Student: The target is an HTH cro/C1-type domain-containing protein: MENDRWGRRIRAFRKLKRIQQVEFAKKVGMSTSILGKIERGDRLPTEEQLQIIATALDINMDELKGGEKPSTIQGGNKV

The starting binder is an antibody Fv, numbered sequentially along each chain: VH: EVQLVQSGAEVKKPGESLKISCKGSGYDFTLGVYGWVRQMPGKGLEWMGYIYGLSSKTRYSEKFKVQVTISADKSISTAYLQWSSLKASDTAMYYCARVSLNGNSPGALDVWGQGTLVTVSS VL: DIVMTQTPLSLSVTPGQPASISCRSSQSVVDSDGDTLLHWYLQKPGQSPQLLIYEASNRFSGVPDRFSGSGSGTDFTLKISRVEAEDVGVYYCMQSVQEPPTFGQGTKVEIK

Backbone model:
């Protein structure tokens, strides 16, 4: 599921950078609850939130998303 | 299916340069983070640093930061470890490994190359 | 740096008997999310290391269930319930909670 992939990658990169979830939530302007849901895949981040997260982690947007971009194809592989 | 294949063994003299390679296959290389691990003869494992497959951003262990350069060429799915001037103390087995980006196992090394033996002797 | 200390450094096991390897860290390897970033690898003779256990107790894909990991905080154990010939090699623990990631010195397991 796409939510699981992006959220799991966000959490992985945050941990590789040794950033506590509470501190990261503050850095990206979210509650810890919302960030936690995003990281677990329970909530899809907006494109703006993804950009803020990528900037805060000092990584490329494509690195964060795993090279996948939102599809405009109706009924495509996007979840 | 997912593999890291390293370049072959090297025999070098002190002062020579060297660049060894680690080619990924069976997945999109740009989605990965790749680490280098040294194993000196008869010794344990030492983490050297890692590189992002897409952006080529790097992190080094303080011990190795000045001694080696880690680089990548995403167009051929390959990471590199290089020395500008080898020392006899660089004699070791060098492994590349993929850093797990699974949120449940971040930082574990889940795929390993076969290793490249580097021998530096006069 | 977090120092990882393994005991024993070498161990001879009769085939079919259990083996137990200890790994102690100089600091907690539990991260701020409460996850234990302690991993185990096996390096068989002449081979590269392979991941066995991640996050203290989770078997990696394809690892037989005779391997199990346990522990918390700073003290960890890898157990092999019945050692087989293919289990021979050097076992390493590794922490990934803090940079640099560090390995234990290794435990050589051999069949007597």
């Amino acid at each position: 599921m796409e939510n699981d992939r992006w959220g799991r990658r966000i959490r992985a990169f945050r941990k590789l950078k040794r950033i506590q979830q509470v501190e990261f939530a503050k850095k990206v302007g979210m509650s810890t609850s919302i960030l936690g849901k995003i990281e677990r895949g329970d909530r899809l981040p907006t494109e703006e939130q993804l950009q803020i997260i990528a900037t805060a982690l000092d990584i490329n947007m494509d690195e964060l998303k795993g090279g996948e971009k939102p599809s405009t194809i109706q009924g495509g592989n996007k979840v | 299916e997912v593999q890291l294949v390293q370049s072959g063994a090297e025999v070098k003299k002190p002062g020579e340069s060297l660049k060894i390679s680690c080619k990924g296959s069976g997945y999109d290389f740009t989605l990965g983070v790749y680490g280098w691990v040294r194993q000196m003869p008869g010794k344990g494992l030492e983490w050297m640093g890692y590189i992002y497959g897409l952006s080529s951003k790097t992190r080094y262990s303080e011990k190795f930061k000045v001694q080696v350069t880690i680089s990548a060429d995403k167009s051929i799915s390959t990471a590199y470890l290089q020395w500008s001037s080898l020392k006899a103390s660089d004699t070791a087995m060098y492994y590349c490994a993929r850093v797990s980006l699974n949120g449940n196992s971040p930082g574990a090394l889940d795929v390993w190359g076969q290793g490249t033996l580097v021998t530096v002797s006069s | 740096d977090i120092v990882m200390t393994q005991t024993p450094l070498s161990l001879s096991v009769t085939p079919g008997q259990p083996a137990s390897i200890s790994c102690r860290s100089s600091q907690s390897v539990v991260d701020s999310d409460g996850d234990t970033l302690l991993h185990w690898y096996l390096q068989k003779p002449g081979q590269s290391p392979q991941l066995l256990i991640y996050e203290a107790s989770n078997r990696f894909s394809g690892v037989p269930d005779r391997f199990s990991g346990s522990g918390s905080g700073t003290d960890f154990t890898l157990k092999i319930s019945r050692v087989e010939a293919e289990d021979v090699g050097v076992y390493y623990c590794m922490q990934s909670v803090q940079e640099p990631p560090t390995f234990g010195q290794g435990t050589k397991v051999e069949i007597k």

What does the site look like?

Tutor: Target R11, R14, K15 and R18 form a basic patch facing the light chain. The heavy chain covers nonpolar target A12 and F13 and reaches acidic D58 and E63. All these complexes are modeled, so every binding outcome is predicted rather than measured.

Student: What does light-chain A56V do?

Tutor: It is predicted to be tolerated, and the baseline remains the starting design. Neither side chain makes steady target contact, so the extra bulk probably has nothing to act on.

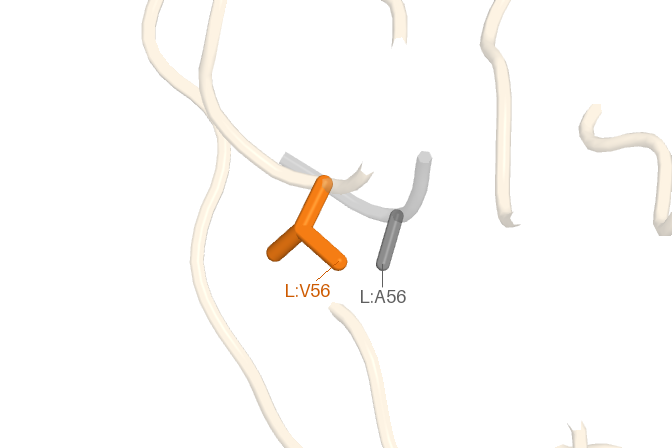
Light-chain A56V has no target residue near enough to draw; close-ups show old side chains in gray, new ones in orange and target residues in blue. In every panel, a dashed line is a polar contact in that particular model; some don't hold up in repeat predictions, and the text doesn't count them.

Student: And heavy-chain P106G?

Tutor: Computed binding hardly moves, so proline stays. Its ring rests against target A12 and K15. Glycine gives up both contacts, and light-chain D33 stops packing against K15, but these seem dispensable in this setting.

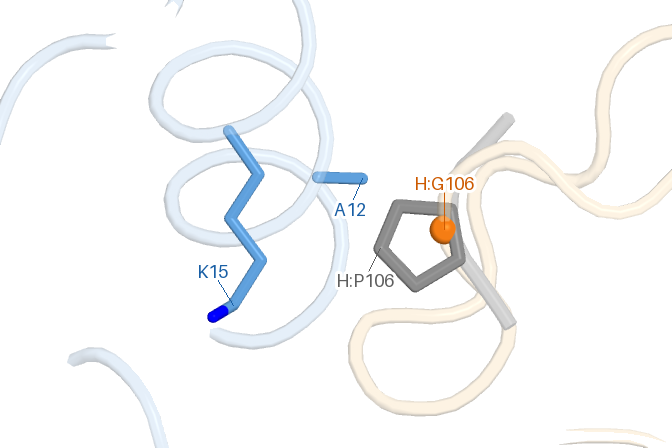
Heavy-chain P106G is shown with target A12 and K15.

Student: How does heavy-chain S55N fare?

Tutor: It scores below the baseline and is dropped. Serine hydrogen-bonds to target E63 through both backbone and side chain. The longer asparagine may fit that arrangement poorly, though this variant's placement is too uncertain to tell.

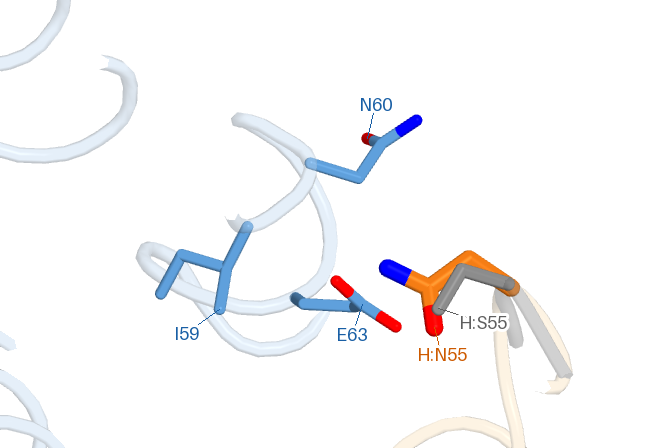
Heavy-chain S55N appears beside target I59, N60 and E63.

Student: What about heavy-chain G103D with light-chain S96E?

Tutor: The pair scores level with the baseline and is not kept. Light-chain E96 retains the backbone hydrogen bond to target R18 and adds a salt bridge, while heavy-chain D103, like the glycine, only grazes target R8. The cost of pulling charges from water may offset the new attraction.

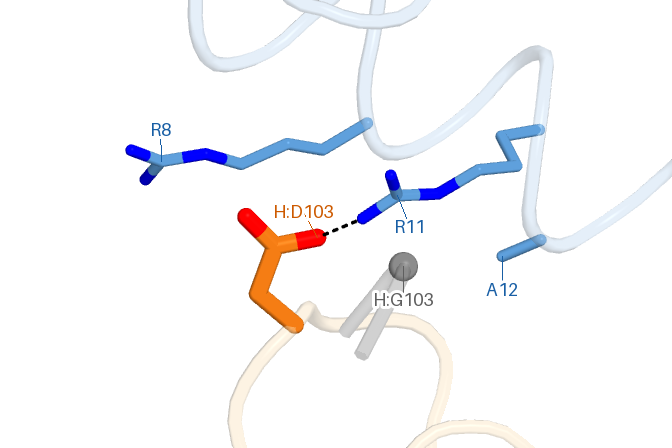
Heavy-chain G103D is drawn with target R8, R11 and A12.

Student: And heavy-chain N104R with light-chain V97I?

Tutor: They are predicted to be neutral together, and neither carries forward. Heavy-chain 104 trades a glancing contact with target R11 for one with R8. Light-chain 97 loses its backbone hydrogen bond to target R18, with no evident net cost.

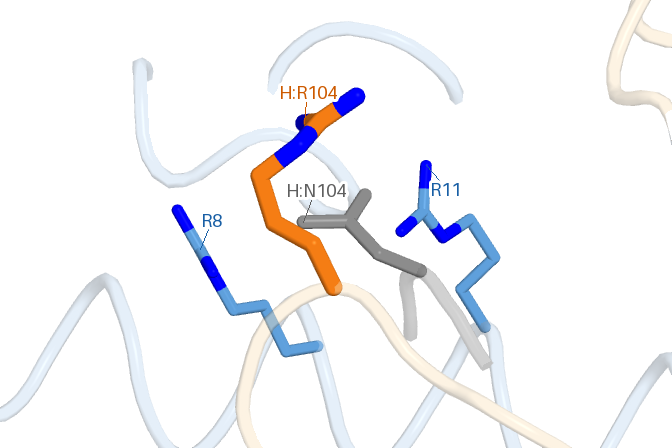
Heavy-chain N104R is shown near target R8 and R11.

Student: What happens with heavy-chain T30I and light-chain L37F?

Tutor: Computed binding goes up, making this the baseline. Neither old residue makes steady contact. Now light-chain F37, in CDR-L1, lies against target K15, and heavy-chain I30 brushes target E63. An aromatic ring can suit lysine's long hydrocarbon stem and charged tip, but neither substitution can be credited alone. The binder also shifts, losing the hydrogen bond from heavy-chain K57 to target D58's backbone and the contact of light-chain S32 with target Q20.

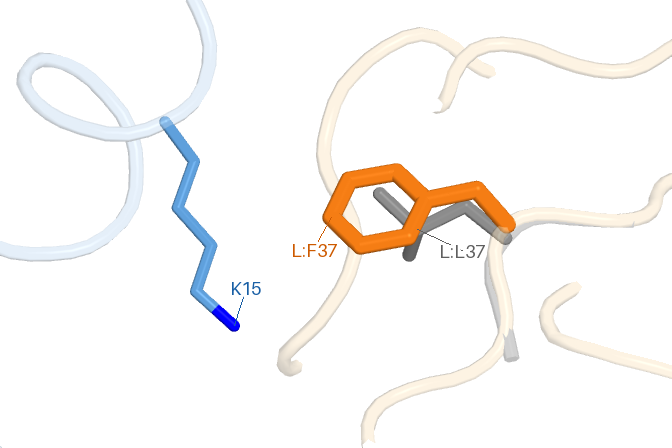
Light-chain L37F appears with target K15.

Student: How about light-chain D31Q?

Tutor: It is strongly disfavored by the calculation, so aspartate stays. D31 forms a salt bridge with target K15, which neutral glutamine cannot do. That loss is a likely cause, although the variant has no reliable modeled arrangement.

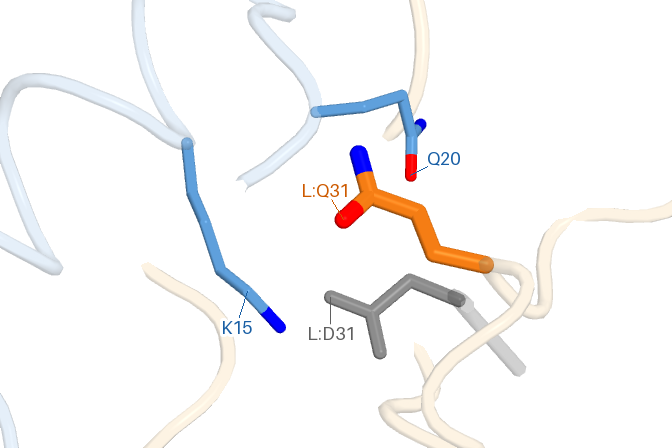
Light-chain D31Q is drawn beside target K15 and Q20.

Student: What comes of heavy-chain T58A/P106G?

Tutor: It scores far below the baseline and is discarded. Heavy-chain T58 has no steady target contact, P106 meets target A12 and K15, and the variant cannot be placed with confidence. Since P106G alone is tolerated in the starting design, the cause could be T58A, the combination or the changed baseline.

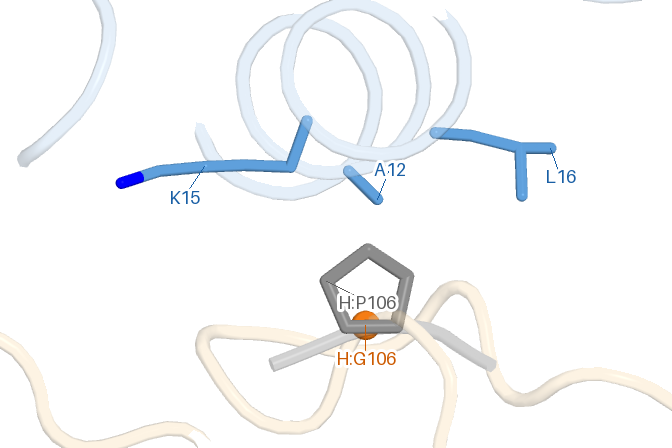
Heavy-chain P106G is shown with target A12, K15 and L16.

Student: And light-chain D33S/F37V?

Tutor: This pair is expected to hurt, and the baseline stands. Light-chain D33 forms salt bridges with target R14 and K15, and both replaced residues press against K15. Removing a charge and a ring plausibly weakens that grip, but the new geometry is unresolved and their effects cannot be separated.

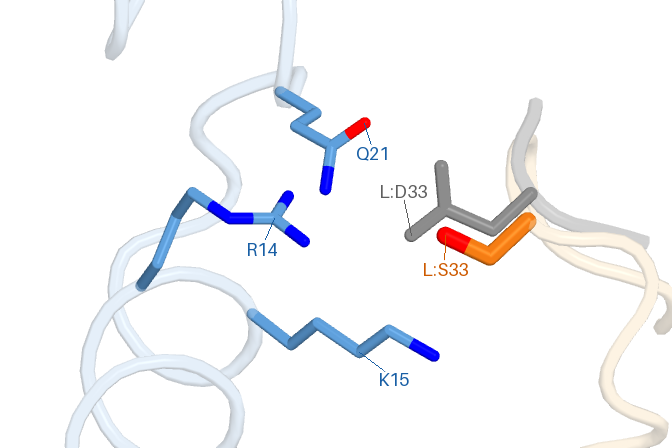
Light-chain D33S appears with target R14, K15 and Q21.

Student: What does heavy-chain N104Q change?

Tutor: Computed binding is essentially unchanged, so asparagine remains. In this baseline it hydrogen-bonds to target R11 and, through its backbone, to K15; glutamine does both too. Light-chain D33 and D35 gain salt bridges to R11, and heavy-chain Y52 gains contact with target E63, without apparent benefit.

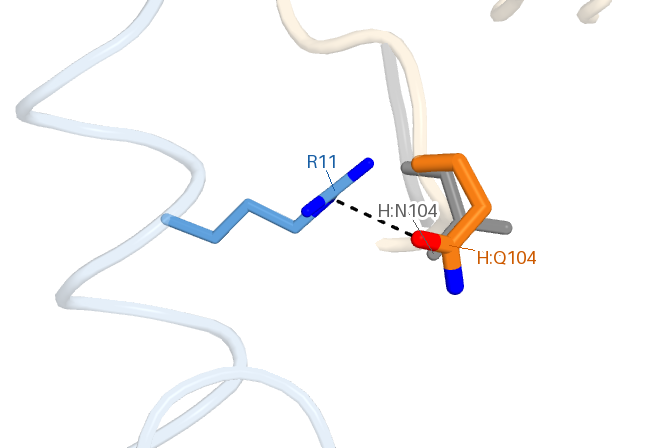
Heavy-chain N104Q is drawn with target R11.

Student: How does heavy-chain Y52L compare?

Tutor: It is predicted to be highly advantageous and becomes the baseline. Tyrosine at this CDR-H2 position sits against target F13 and I59. Leucine keeps both and also reaches E63. The binder shifts, bringing light-chain E99 against target R18, though also placing positive heavy-chain R59 near that arginine. The smaller nonpolar side chain may let the surfaces settle together better. Touching E63 is unlikely to be the whole reason, since tyrosine does so in the previous variant.

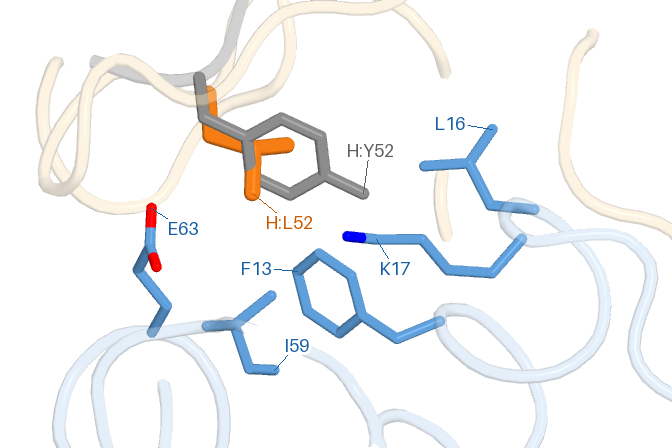
Heavy-chain Y52L is shown among target F13, L16, K17, I59 and E63.

Student: And heavy-chain L31N?

Tutor: The calculation shows no real preference, so leucine stays. Both residues contact target G66 and make a backbone hydrogen bond to R9. Asparagine adds a hydrogen bond to target G67's backbone, perhaps merely replacing one with water.

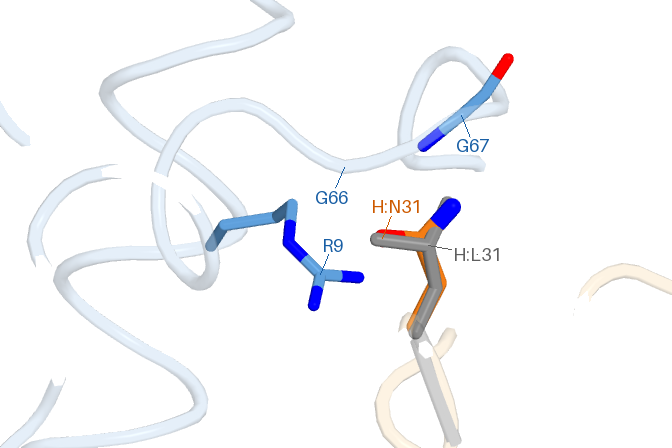
Heavy-chain L31N appears beside target R9, G66 and G67.

Student: What about heavy-chain Y50R?

Tutor: Computed binding goes down sharply, and tyrosine is retained. Its ring leans on target L16. Arginine loses that contact and puts a positive charge near target K17, so lost packing and repulsion probably both contribute.

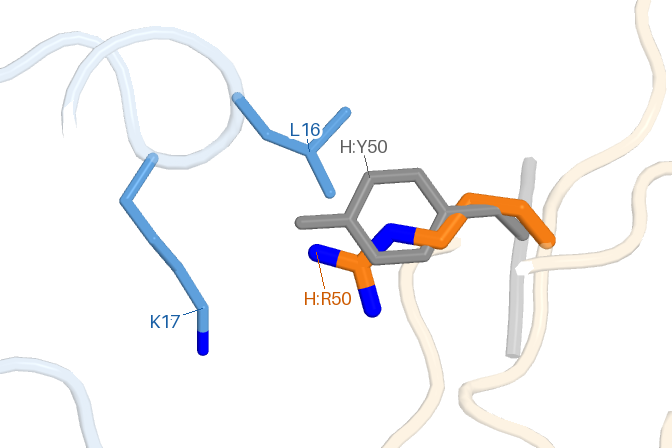
Heavy-chain Y50R is drawn with target L16 and K17.

Student: How does heavy-chain L54G/V99I fare?

Tutor: It is favored by the calculation, and both substitutions join the baseline. Heavy-chain L54 rests on target N60 and E63, whereas glycine makes a backbone hydrogen bond to E63. Heavy-chain V99 skims target L16, while isoleucine has no steady contact. The binder shifts, and heavy-chain L52 leaves target I59. Glycine may let the loop approach E63 more closely, but an indirect contribution from V99I cannot be excluded.

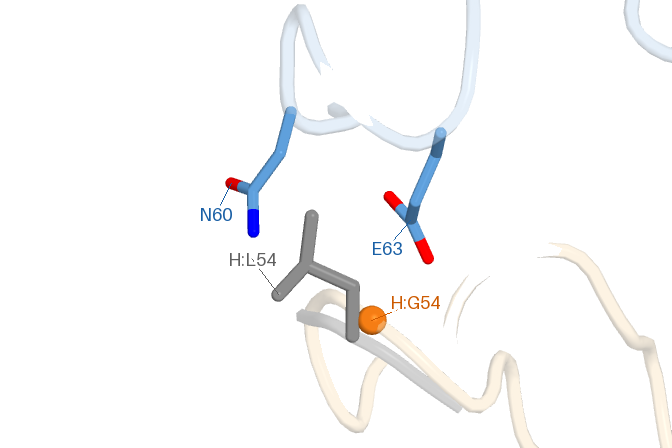
Heavy-chain L54G is shown with target N60 and E63.

Student: And heavy-chain I30T/N102T?

Tutor: It scores about even with the baseline and is not adopted. Heavy-chain 30 exchanges packing against target D62 for a faint touch on E63, and heavy-chain 102 loses its marginal contacts with target G76 through V79. Neither original side chain appears essential here.

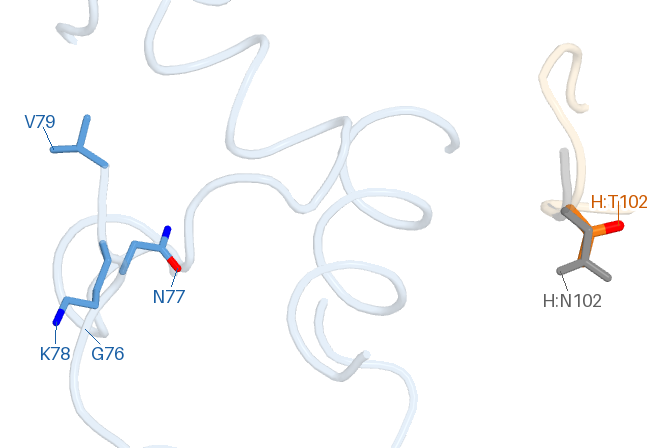
Heavy-chain N102T appears with target G76, N77, K78 and V79.

Student: Which design comes out best overall?

Tutor: The one carrying heavy-chain T30I/Y52L/L54G/V99I and light-chain L37F. Its predicted binding is far above the start's, and its interface is modeled with confidence.

Its sequence is: VH: EVQLVQSGAEVKKPGESLKISCKGSGYDFILGVYGWVRQMPGKGLEWMGYILGGSSKTRYSEKFKVQVTISADKSISTAYLQWSSLKASDTAMYYCARISLNGNSPGALDVWGQGTLVTVSS VL: DIVMTQTPLSLSVTPGQPASISCRSSQSVVDSDGDTFLHWYLQKPGQSPQLLIYEASNRFSGVPDRFSGSGSGTDFTLKISRVEAEDVGVYYCMQSVQEPPTFGQGTKVEIK

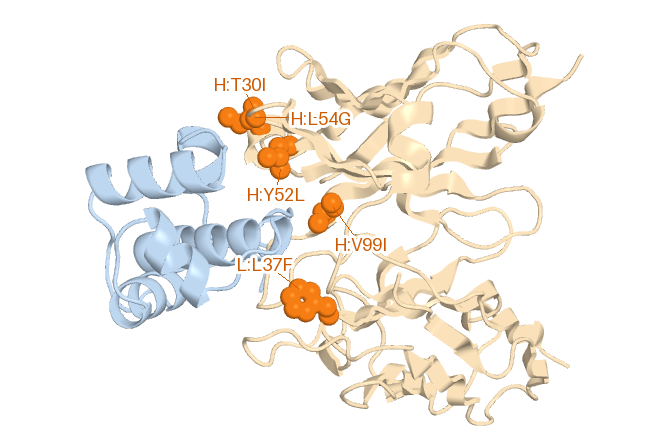
The whole final complex shows the target in pale blue and the binder in pale orange, with side chains that differ from the start as orange spheres.

Student: So what does this target want from a binder?

Tutor: The predictions favor surrounding target K15 with acidic light-chain D31, D33 and D35, probably helped by an aromatic ring at light-chain 37. Target R18 takes a backbone hydrogen bond from light-chain S96 and a salt bridge from light-chain E99.

Over target A12, F13 and L16, they favor hydrophobic packing from heavy-chain V33, Y50, L52, L101 and P106, with leucine much preferred to tyrosine at 52. On the acidic side, small heavy-chain G54 and S55 hydrogen-bond to target E63, while heavy-chain K57 pairs with target D58.

They argue against neutralizing light-chain D31, removing light-chain D33 and F37 together, and making heavy-chain Y50R, S55N or T58A/P106G. Extra hydrogen bonds or salt bridges do not by themselves guarantee stronger computed binding.